Our target is a bacterial ABM domain-containing protein.

Its sequence, which may cover only a single domain: MGTITIFARMSVEPENVPQVKPLAEEGCRAVRDQPGTLTYDWHYSDEHGTLVVLETYADSAAHIAHMQAEGHGEMMGSLMALIGSIEFYVLGEPTADHAAMLSAVPGAQFYSELANK

The starting antibody Fv, numbered sequentially along its heavy (H:) and light (L:) chains, with unprefixed residues reserved for the target: VH: EVQLQESGPSLVKPSQTLSLTCSVTGDSITNDHWSWIRKFPGNKLEYMGYIVNKRIKAYHPSLKSRISITRDTSKNQHYLQLSSVTTEDTATYYCANRQSDYWGEGTLVTVSA VL: DIVLTQSPATLSVTPGDSVSLSCRASQSVSFFLHWYQQKSHESPRLLIKYMQGKASGIPSRFSGSGSGTDFTLSINSVETEDFGMYFCQQAFAPPRTFGGGTKLEIK

The predicted pose of the binder on its target:
Amino acid sequence: MGTITIFARMSVEPENVPQVKPLAEEGCRAVRDQPGTLTYDWHYSDEHGTLVVLETYADSAAHIAHMQAEGHGEMMGSLMALIGSIEFYVLGEPTADHAAMLSAVPGAQFYSELANK
Amino acid sequence: EVQLQESGPSLVKPSQTLSLTCSVTGDSITNDHWSWIRKFPGNKLEYMGYIVNKRIKAYHPSLKSRISITRDTSKNQHYLQLSSVTTEDTATYYCANRQSDYWGEGTLVTVSA
Amino acid sequence: DIVLTQSPATLSVTPGDSVSLSCRASQSVSFFLHWYQQKSHESPRLLIKYMQGKASGIPSRFSGSGSGTDFTLSINSVETEDFGMYFCQQAFAPPRTFGGGTKLEIK
Repeated sequence: MGTITIFARMSVEPENVPQVKPLAEEGCRAVRDQPGTLTYDWHYSDEHGTLVVLETYADSAAHIAHMQAEGHGEMMGSLMALIGSIEFYVLGEPTADHAAMLSAVPGAQFYSELANK
Repeated sequence: EVQLQESGPSLVKPSQTLSLTCSVTGDSITNDHWSWIRKFPGNKLEYMGYIVNKRIKAYHPSLKSRISITRDTSKNQHYLQLSSVTTEDTATYYCANRQSDYWGEGTLVTVSA
Repeated sequence: DIVLTQSPATLSVTPGDSVSLSCRASQSVSFFLHWYQQKSHESPRLLIKYMQGKASGIPSRFSGSGSGTDFTLSINSVETEDFGMYFCQQAFAPPRTFGGGTKLEIK
């Protein structure tokens, strides 16, 4: 079982960025208590009007635990109200149950590993 | 604009296999995940299952032994097969995409001798 | 299976009233909670996705709120076209499940 990497790219109108930032900060603070969340990085481009989130999890169970963490659903619900389009790429080999959960995320596409260092 | 249309028989006899087709226009079916939902008499909705690709599918546990959801990317269609039907399978059948923001018009399937 | 319990089963109102429809999950569904409207002889229509996100073309009088297990659909100043069935649906854990529905009807 290898790591699971999530790459999410979301359109965010500039006027919504001030509301997104505290959600991102809360999310980043929350993952400090999640040893299976290996990276959790949020970036915004004014030029592209897009928010990019890069996440790496030790395995499927780690990502499921992240999604079940207290407060996560409320933070994500607030975020979903502030974004337009979304691209959501799942990289790695999620378990069948994990992939089933991720299929509910808008724009989810699954990519198997081709190579690594 | 994405549009979905169900097609198939409106009447099926008990013990037969119900086969429905969902035709998708306005986008490639490889860009989304596709589901089947049915509405029973009495306004009860059941999420029957969905397909992502050949390897990733999920079915309602009560249907797992009888259901198959497949797709054909060259025809831009996905399909429902439900075997060994009974009168309890009488329902309006809908296809939808992952977010369920696009639904077909629904097709009533009656299971009767 | 995650059970979604909607209340009330029927809600009778006069156009212009503001209402709240409840959906309670038997266990946390995170933010994967959606609301649908279905009028007679029509397909379901997505209203609210992911707890709070309004679907395309949905009037501003509709809003969603909640957390984890307790969710609310609010309609400010009900209009005559709003009468019909309302369903919540979770997509967090297989199998995806719907609530039993709330019928919004004219008083």

All the structures and binding effects here are computed, and only experiments could confirm them.

## Round 1

We begin with serine in place of L:Ala91, in CDR-L3. We can't say what the alanine touches, because the starting antibody has no reliable placement on the target.

The modelled interface improves, and we keep the change. Serine only grazes Met101 and Ala104 on a target helix, too little to explain the result. Perhaps its hydroxyl helps settle the loop.

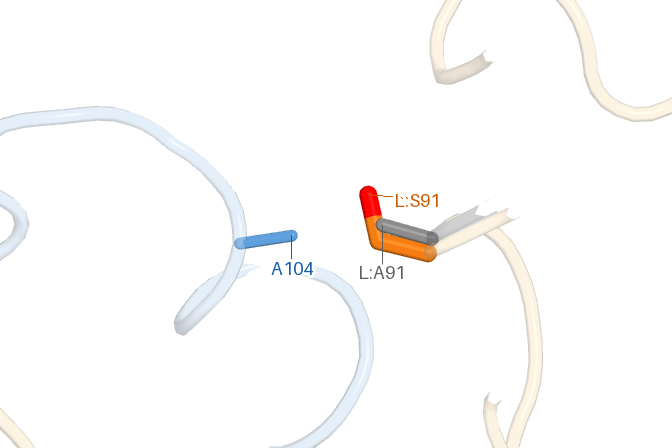
Serine in place of L:Ala91 near Ala104, with the old side chain gray, the new one orange and the target's residues blue. In every panel, a dashed line is a polar contact in that particular model; some don't hold up in repeat predictions, and the text doesn't count them.

## Round 2

Next comes leucine in place of H:Gln99, in CDR-H3. The glutamine hydrogen-bonds to the backbone of Ala104 and rests against Pro106.

This is a predicted gain, and it joins the running best. Yet leucine makes no lasting contact with the target. The glutamine's hydrogen bond appears dispensable, though the contacts don't tell us why leucine does better.

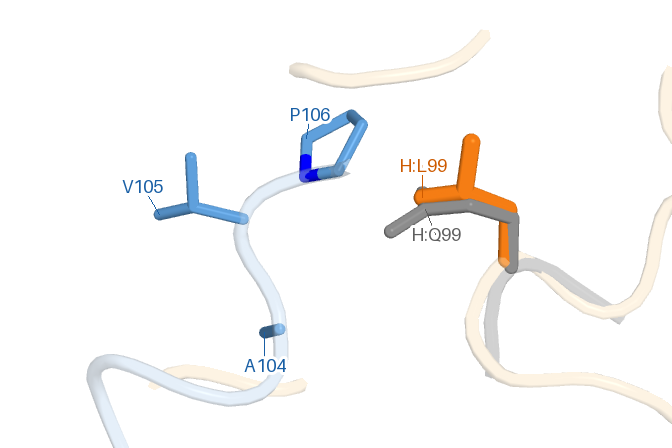
Leucine in place of H:Gln99, with Ala104, Val105 and Pro106.

## Round 3

Now take histidine in place of H:Arg98, in CDR-H3, together with serine in place of L:Arg96, in CDR-L3. The heavy-chain arginine hydrogen-bonds to the backbone of Val105, and the light-chain one to Ser103.

The modelled interface deteriorates, so both arginines stay. Histidine lies against Ser103 and Ala104 and bonds to their backbone, while the serine falls out of contact. New contacts form with Glu93, Ala108 and Phe110, but H:Tyr50 loses its bond to Ser103 and L:Phe92 leaves Met67. Shortening these side chains may shift the fit, though we can't apportion the blame.

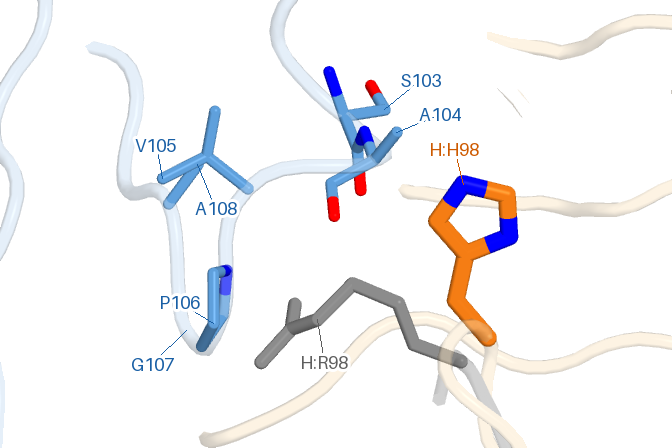
Histidine in place of H:Arg98, with the stretch from Ser103 to Ala108.

## Round 4

What about glycine in place of L:Ser30? This CDR-L1 serine hydrogen-bonds to the backbone of Met67.

The prediction is essentially unchanged, and we keep the serine. Glycine just brushes Gly73, and H:Arg98 loses its bond to Val105. An exposed hydrogen bond competes with water, which may be why the serine's counts for little.

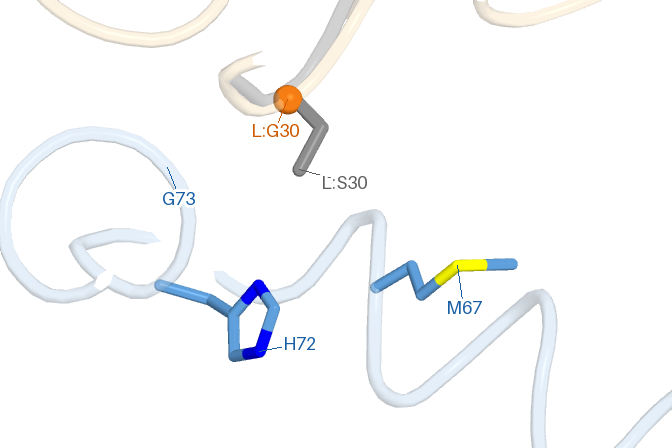
Glycine in place of L:Ser30, with Met67, His72 and Gly73.

## Round 5

Here we have leucine in place of H:Tyr50, in CDR-H2, and isoleucine in place of L:Met51, in CDR-L2. The tyrosine sits against Ala100 and Ser103, hydrogen-bonding to the backbone of the first and to the second. The methionine merely skims Gly73, Glu74 and Gly77.

The result is a large predicted gain, and both changes go forward. Leucine keeps the packing on Ala100, while isoleucine has no persistent target contact. Now look at the neighbours. H:His33 takes up a hydrogen bond to Ser103, and it and H:Val52 settle against Phe110, replacing H:Ile56 there. L:Ser30 and L:Arg96 give up their bonds to Met67 and Ser103.

Plausibly, removing the bulky tyrosine lets the heavy chain seat differently against the helix and strand. But the changes arrive together, so neither can claim the credit.

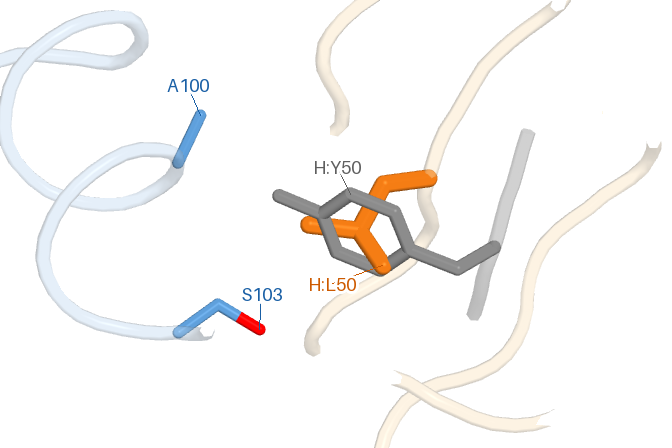
Leucine in place of H:Tyr50, with Ala100 and Ser103.

## Round 6

Consider methionine in place of L:Phe92. This CDR-L3 ring lies against Met67, Gln68 and Met101, all on target helices.

We get a predicted loss, and phenylalanine stays. Methionine reaches the same residues, and L:Arg96 gains a bond to the Ala100 backbone, but L:Pro94 slips off Met101. A broad, rigid ring probably fills this methionine-rich patch better than a flexible chain.

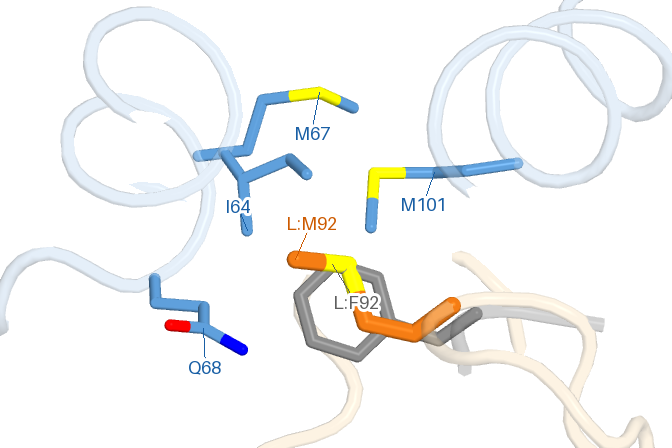
Methionine in place of L:Phe92, with Ile64, Met67, Gln68 and Met101.

## Round 7

We return to histidine in place of H:Arg98, this time alone. In the running best, the arginine hydrogen-bonds to the backbone at Ser103 and Ala108.

The modelled interface deteriorates sharply, and the change is dropped. Histidine keeps the Ser103 bond and leans on Ala104, but no longer bonds to Ala108. H:His33 also loses its bond to Ser103, which L:Arg96 picks up. Arginine's length and branched set of donors likely let it span from the helix to the following loop, a reach histidine lacks.

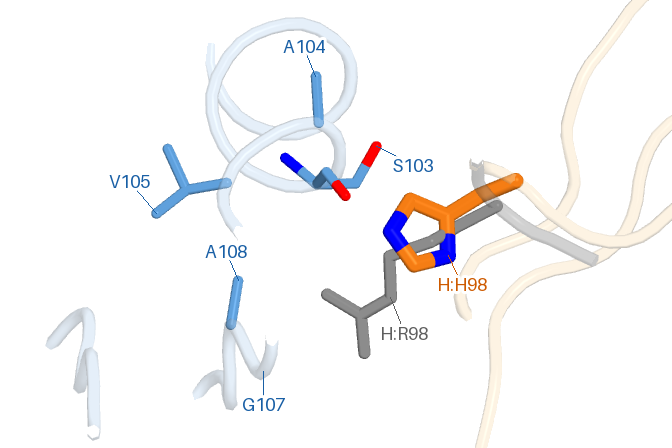
Histidine in place of H:Arg98, with Ser103, Ala104 and Ala108 among the nearby residues.

## Round 8

This round pairs lysine in place of H:His33, in CDR-H1, with lysine in place of L:Gln52, in CDR-L2. The histidine hydrogen-bonds to Ser103 and nestles against it and Phe110. The glutamine bonds to the backbone of Gly77.

The predicted loss is large, and neither change is kept. H:Lys33 bonds to the Ala108 backbone, while L:Lys52 lies on Gly77 and bonds to Ser78. Meanwhile H:Arg98 loses Ala108, H:Leu50 leaves Ala100 and L:Phe92 leaves Met101. One reading is that H:Lys33 competes with the arginine while abandoning the ring's job, but the pair doesn't isolate that.

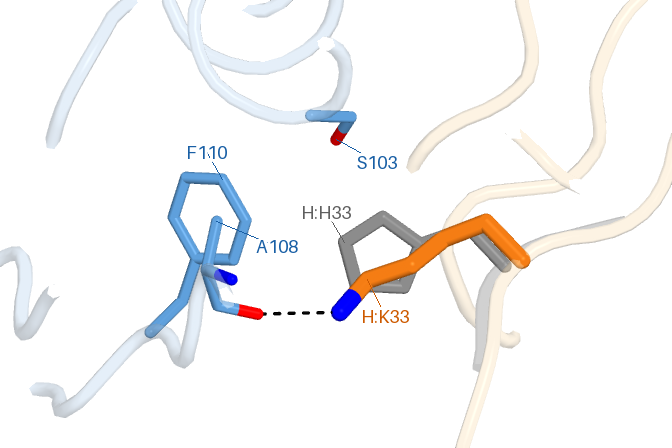
Lysine in place of H:His33, with Ser103, Ala108 and Phe110.

## Round 9

Histidine in place of H:Arg98 now comes with leucine in place of H:Ser100, also in CDR-H3. The arginine links the backbone of Ser103 and Ala108, and the serine has no regular target partner.

Against the running best, the modelled interface deteriorates, so we discard both. Histidine again bonds only to Ser103, H:His33 lets go of that residue, and L:Tyr50 comes off Met80. The setback is smaller than with histidine alone, so leucine may soften it, but with no lasting target contact it offers no visible reason.

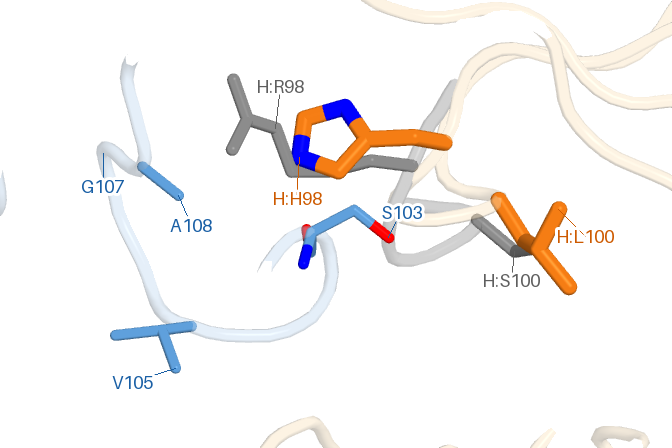
Histidine in place of H:Arg98 and leucine in place of H:Ser100, with Ser103, Val105, Gly107 and Ala108.

## Round 10

Try aspartate in place of H:Asn53, a CDR-H2 residue that doesn't consistently touch the target.

The modelled interface holds level, and asparagine remains. Aspartate also stays clear of the target, so its charge presumably has little to act on.

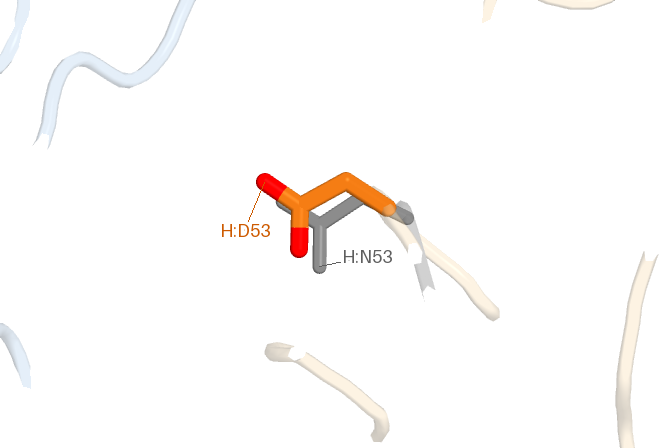
Aspartate in place of H:Asn53, with no target residue near enough to draw.

## Round 11

Further along CDR-H2 comes threonine in place of H:Lys57, which makes glancing contact with Ala96.

There is neither a predicted gain nor a loss, and the running best stands. Threonine loses even that light touch, suggesting the lysine contributes little.

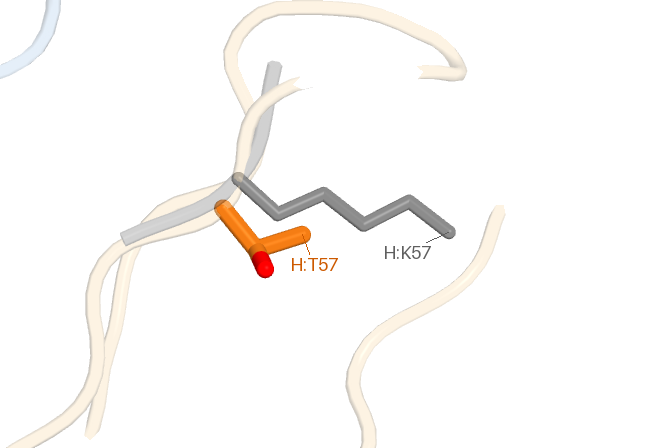
Threonine in place of H:Lys57, with no target residue within drawing range.

## Round 12

Back in CDR-L1, we have glutamate in place of L:Ser30. By now the serine only brushes Met67, His72 and Gly73.

The outcome is a predicted loss, so serine stays. Glutamate hydrogen-bonds to His72 and presses against it and Gly73, and L:Arg96 bonds to the Ala100 backbone. However, L:Tyr50 loses Met80. Since glycine was tolerated earlier, the added bulk or charge may be the trouble. Extra contacts need not mean a better fit.

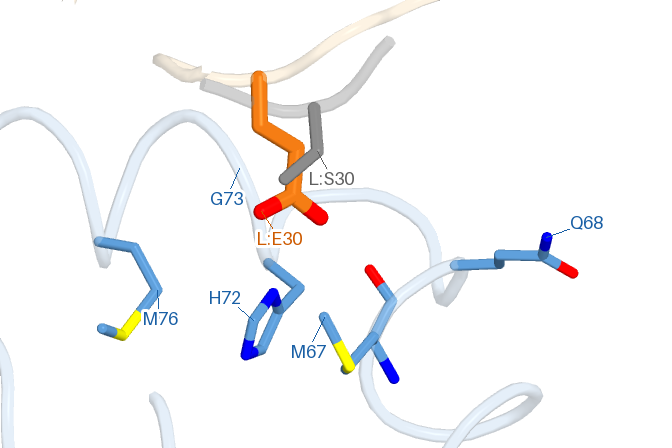
Glutamate in place of L:Ser30, with Met67, His72 and Gly73 among the surrounding residues.

## Round 13

Now comes serine in place of H:His33, whose ring bonds to Ser103 and touches both it and Phe110.

The modelled interface deteriorates, and we retain histidine. Serine makes no stable contact. H:Arg98, H:Leu99 and L:Arg96 pick up contacts around Ser103 and Ala104, but H:Leu50 loses Ala100. Because this change stands alone, it supports the histidine directly, probably for combining a polar bond with a flat packing surface.

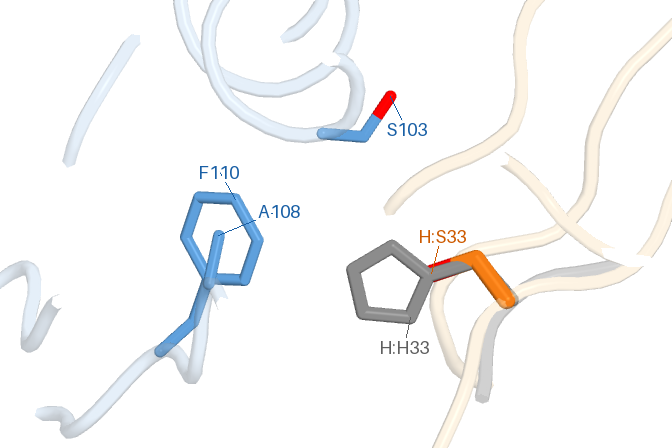
Serine in place of H:His33, with Ser103, Ala108 and Phe110.

## Round 14

Next are arginine in place of H:His33 and serine in place of L:Tyr50. The histidine sits between Ser103 and Phe110. The tyrosine, in CDR-L2, rests on Met80 and Pro106 and hydrogen-bonds to the Ala104 backbone.

A large predicted loss follows, and both are rejected. The antibody no longer has a dependable placement, so there are no new contacts to read. Removing a ring from each chain may cost too much support, though we can't separate their effects.

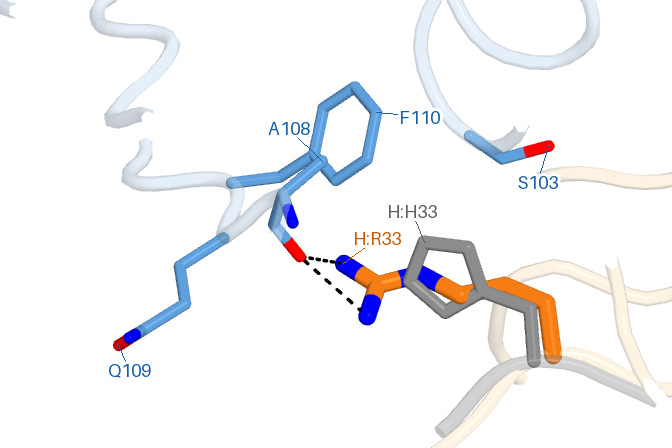
Arginine in place of H:His33, with Ser103, Ala108, Gln109 and Phe110.

## Round 15

We revisit lysine in place of L:Gln52, now with isoleucine in place of L:Ala93, in CDR-L3. The glutamine bonds to the Gly77 backbone, while the alanine has no steady partner on the target.

The modelled interface improves, and both changes enter the running best. Lysine holds no firm contact, and isoleucine lightly touches Gln68 and Met101. It may extend the nonpolar patch beside L:Phe92, but such faint contacts don't explain the gain or say which change earns it. The result does suggest that H:Lys33 was the main liability in round 8.

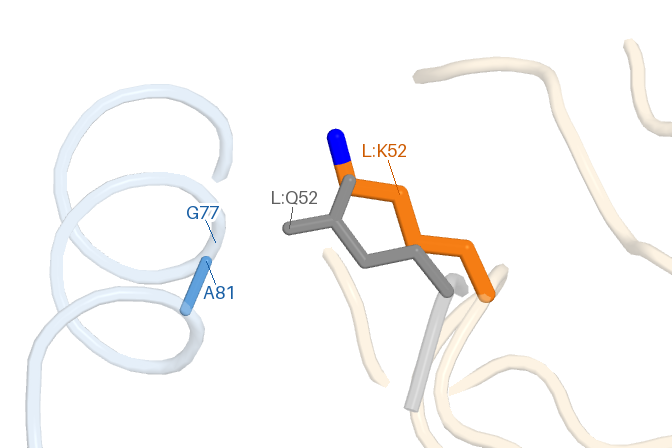
Lysine in place of L:Gln52, with Gly77 and Ala81.

## Round 16

Here we combine glycine in place of H:Arg55, in CDR-H2, with glutamate in place of H:Asp101, in CDR-H3. The arginine forms a salt bridge with Glu93 and a hydrogen bond with Ser112. The aspartate makes no sustained target contact.

The prediction hardly moves, and we adopt neither. Neither new residue engages the target, but H:Lys54 takes over Glu93 and bonds to the Gly92 backbone, while H:Asn53 bonds to the Phe110 backbone. Those contacts may offset the missing arginine and the bonds lost from H:His33 to Ser103 and from H:Arg98 to Ala108.

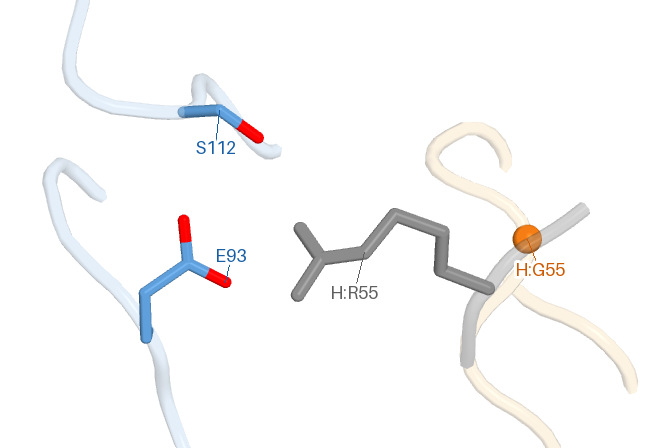
Glycine in place of H:Arg55, with Glu93 and Ser112.

## What this target wants

The best design overall comes from round 15 and carries H:Leu50, H:Leu99, L:Ile51, L:Lys52, L:Ser91 and L:Ile93. It has a confidently modelled interface and shows a large predicted gain over the start.

Its sequence: VH: EVQLQESGPSLVKPSQTLSLTCSVTGDSITNDHWSWIRKFPGNKLEYMGLIVNKRIKAYHPSLKSRISITRDTSKNQHYLQLSSVTTEDTATYYCANRLSDYWGEGTLVTVSA VL: DIVLTQSPATLSVTPGDSVSLSCRASQSVSFFLHWYQQKSHESPRLLIKYIKGKASGIPSRFSGSGSGTDFTLSINSVETEDFGMYFCQQSFIPPRTFGGGTKLEIK

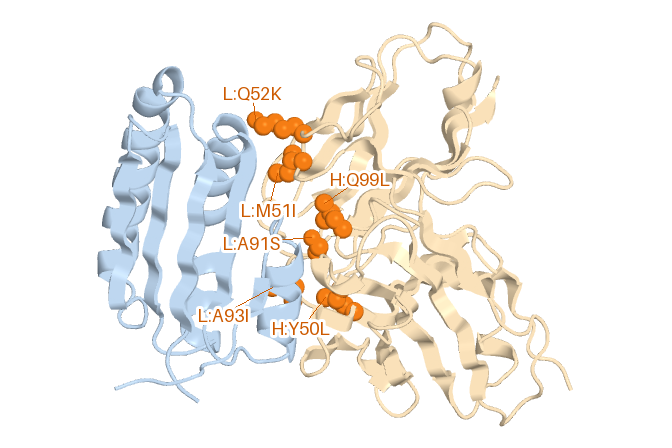
The final complex, with the target pale blue, the binder pale orange and side chains that differ from the start as orange spheres.

On the heavy chain, the predictions favor histidine at H:33, between Ser103 and Phe110, and arginine at H:98, reaching the backbone of Ser103 and Ala108. Nonpolar residues surround them: H:Leu50 on Ala100, H:Val52 on Phe110 and H:Ile56 on Ala99. A positive side chain meets Glu93, though it apparently need not be H:Arg55.

On the light chain, they favor an aromatic ring at L:92, against Met67, Gln68 and Met101. The modelled interface also rests on L:Phe31 against Met76, Gly77 and Met80, L:Phe32 against Ala104 and Val105, and L:Tyr50 against Pro106 and the Ala104 backbone. L:Pro94 covers Asp97 and Met101, and L:Arg96 bonds to the Ala100 backbone. None of these supporting residues is tested alone.

The predictions argue against replacing H:His33, shortening H:Arg98 to histidine, trading L:Phe92 for methionine or putting glutamate at L:30. They favor rings and compact nonpolar side chains over the target's helices and Phe110, with well-placed hydrogen bonds around Ser103.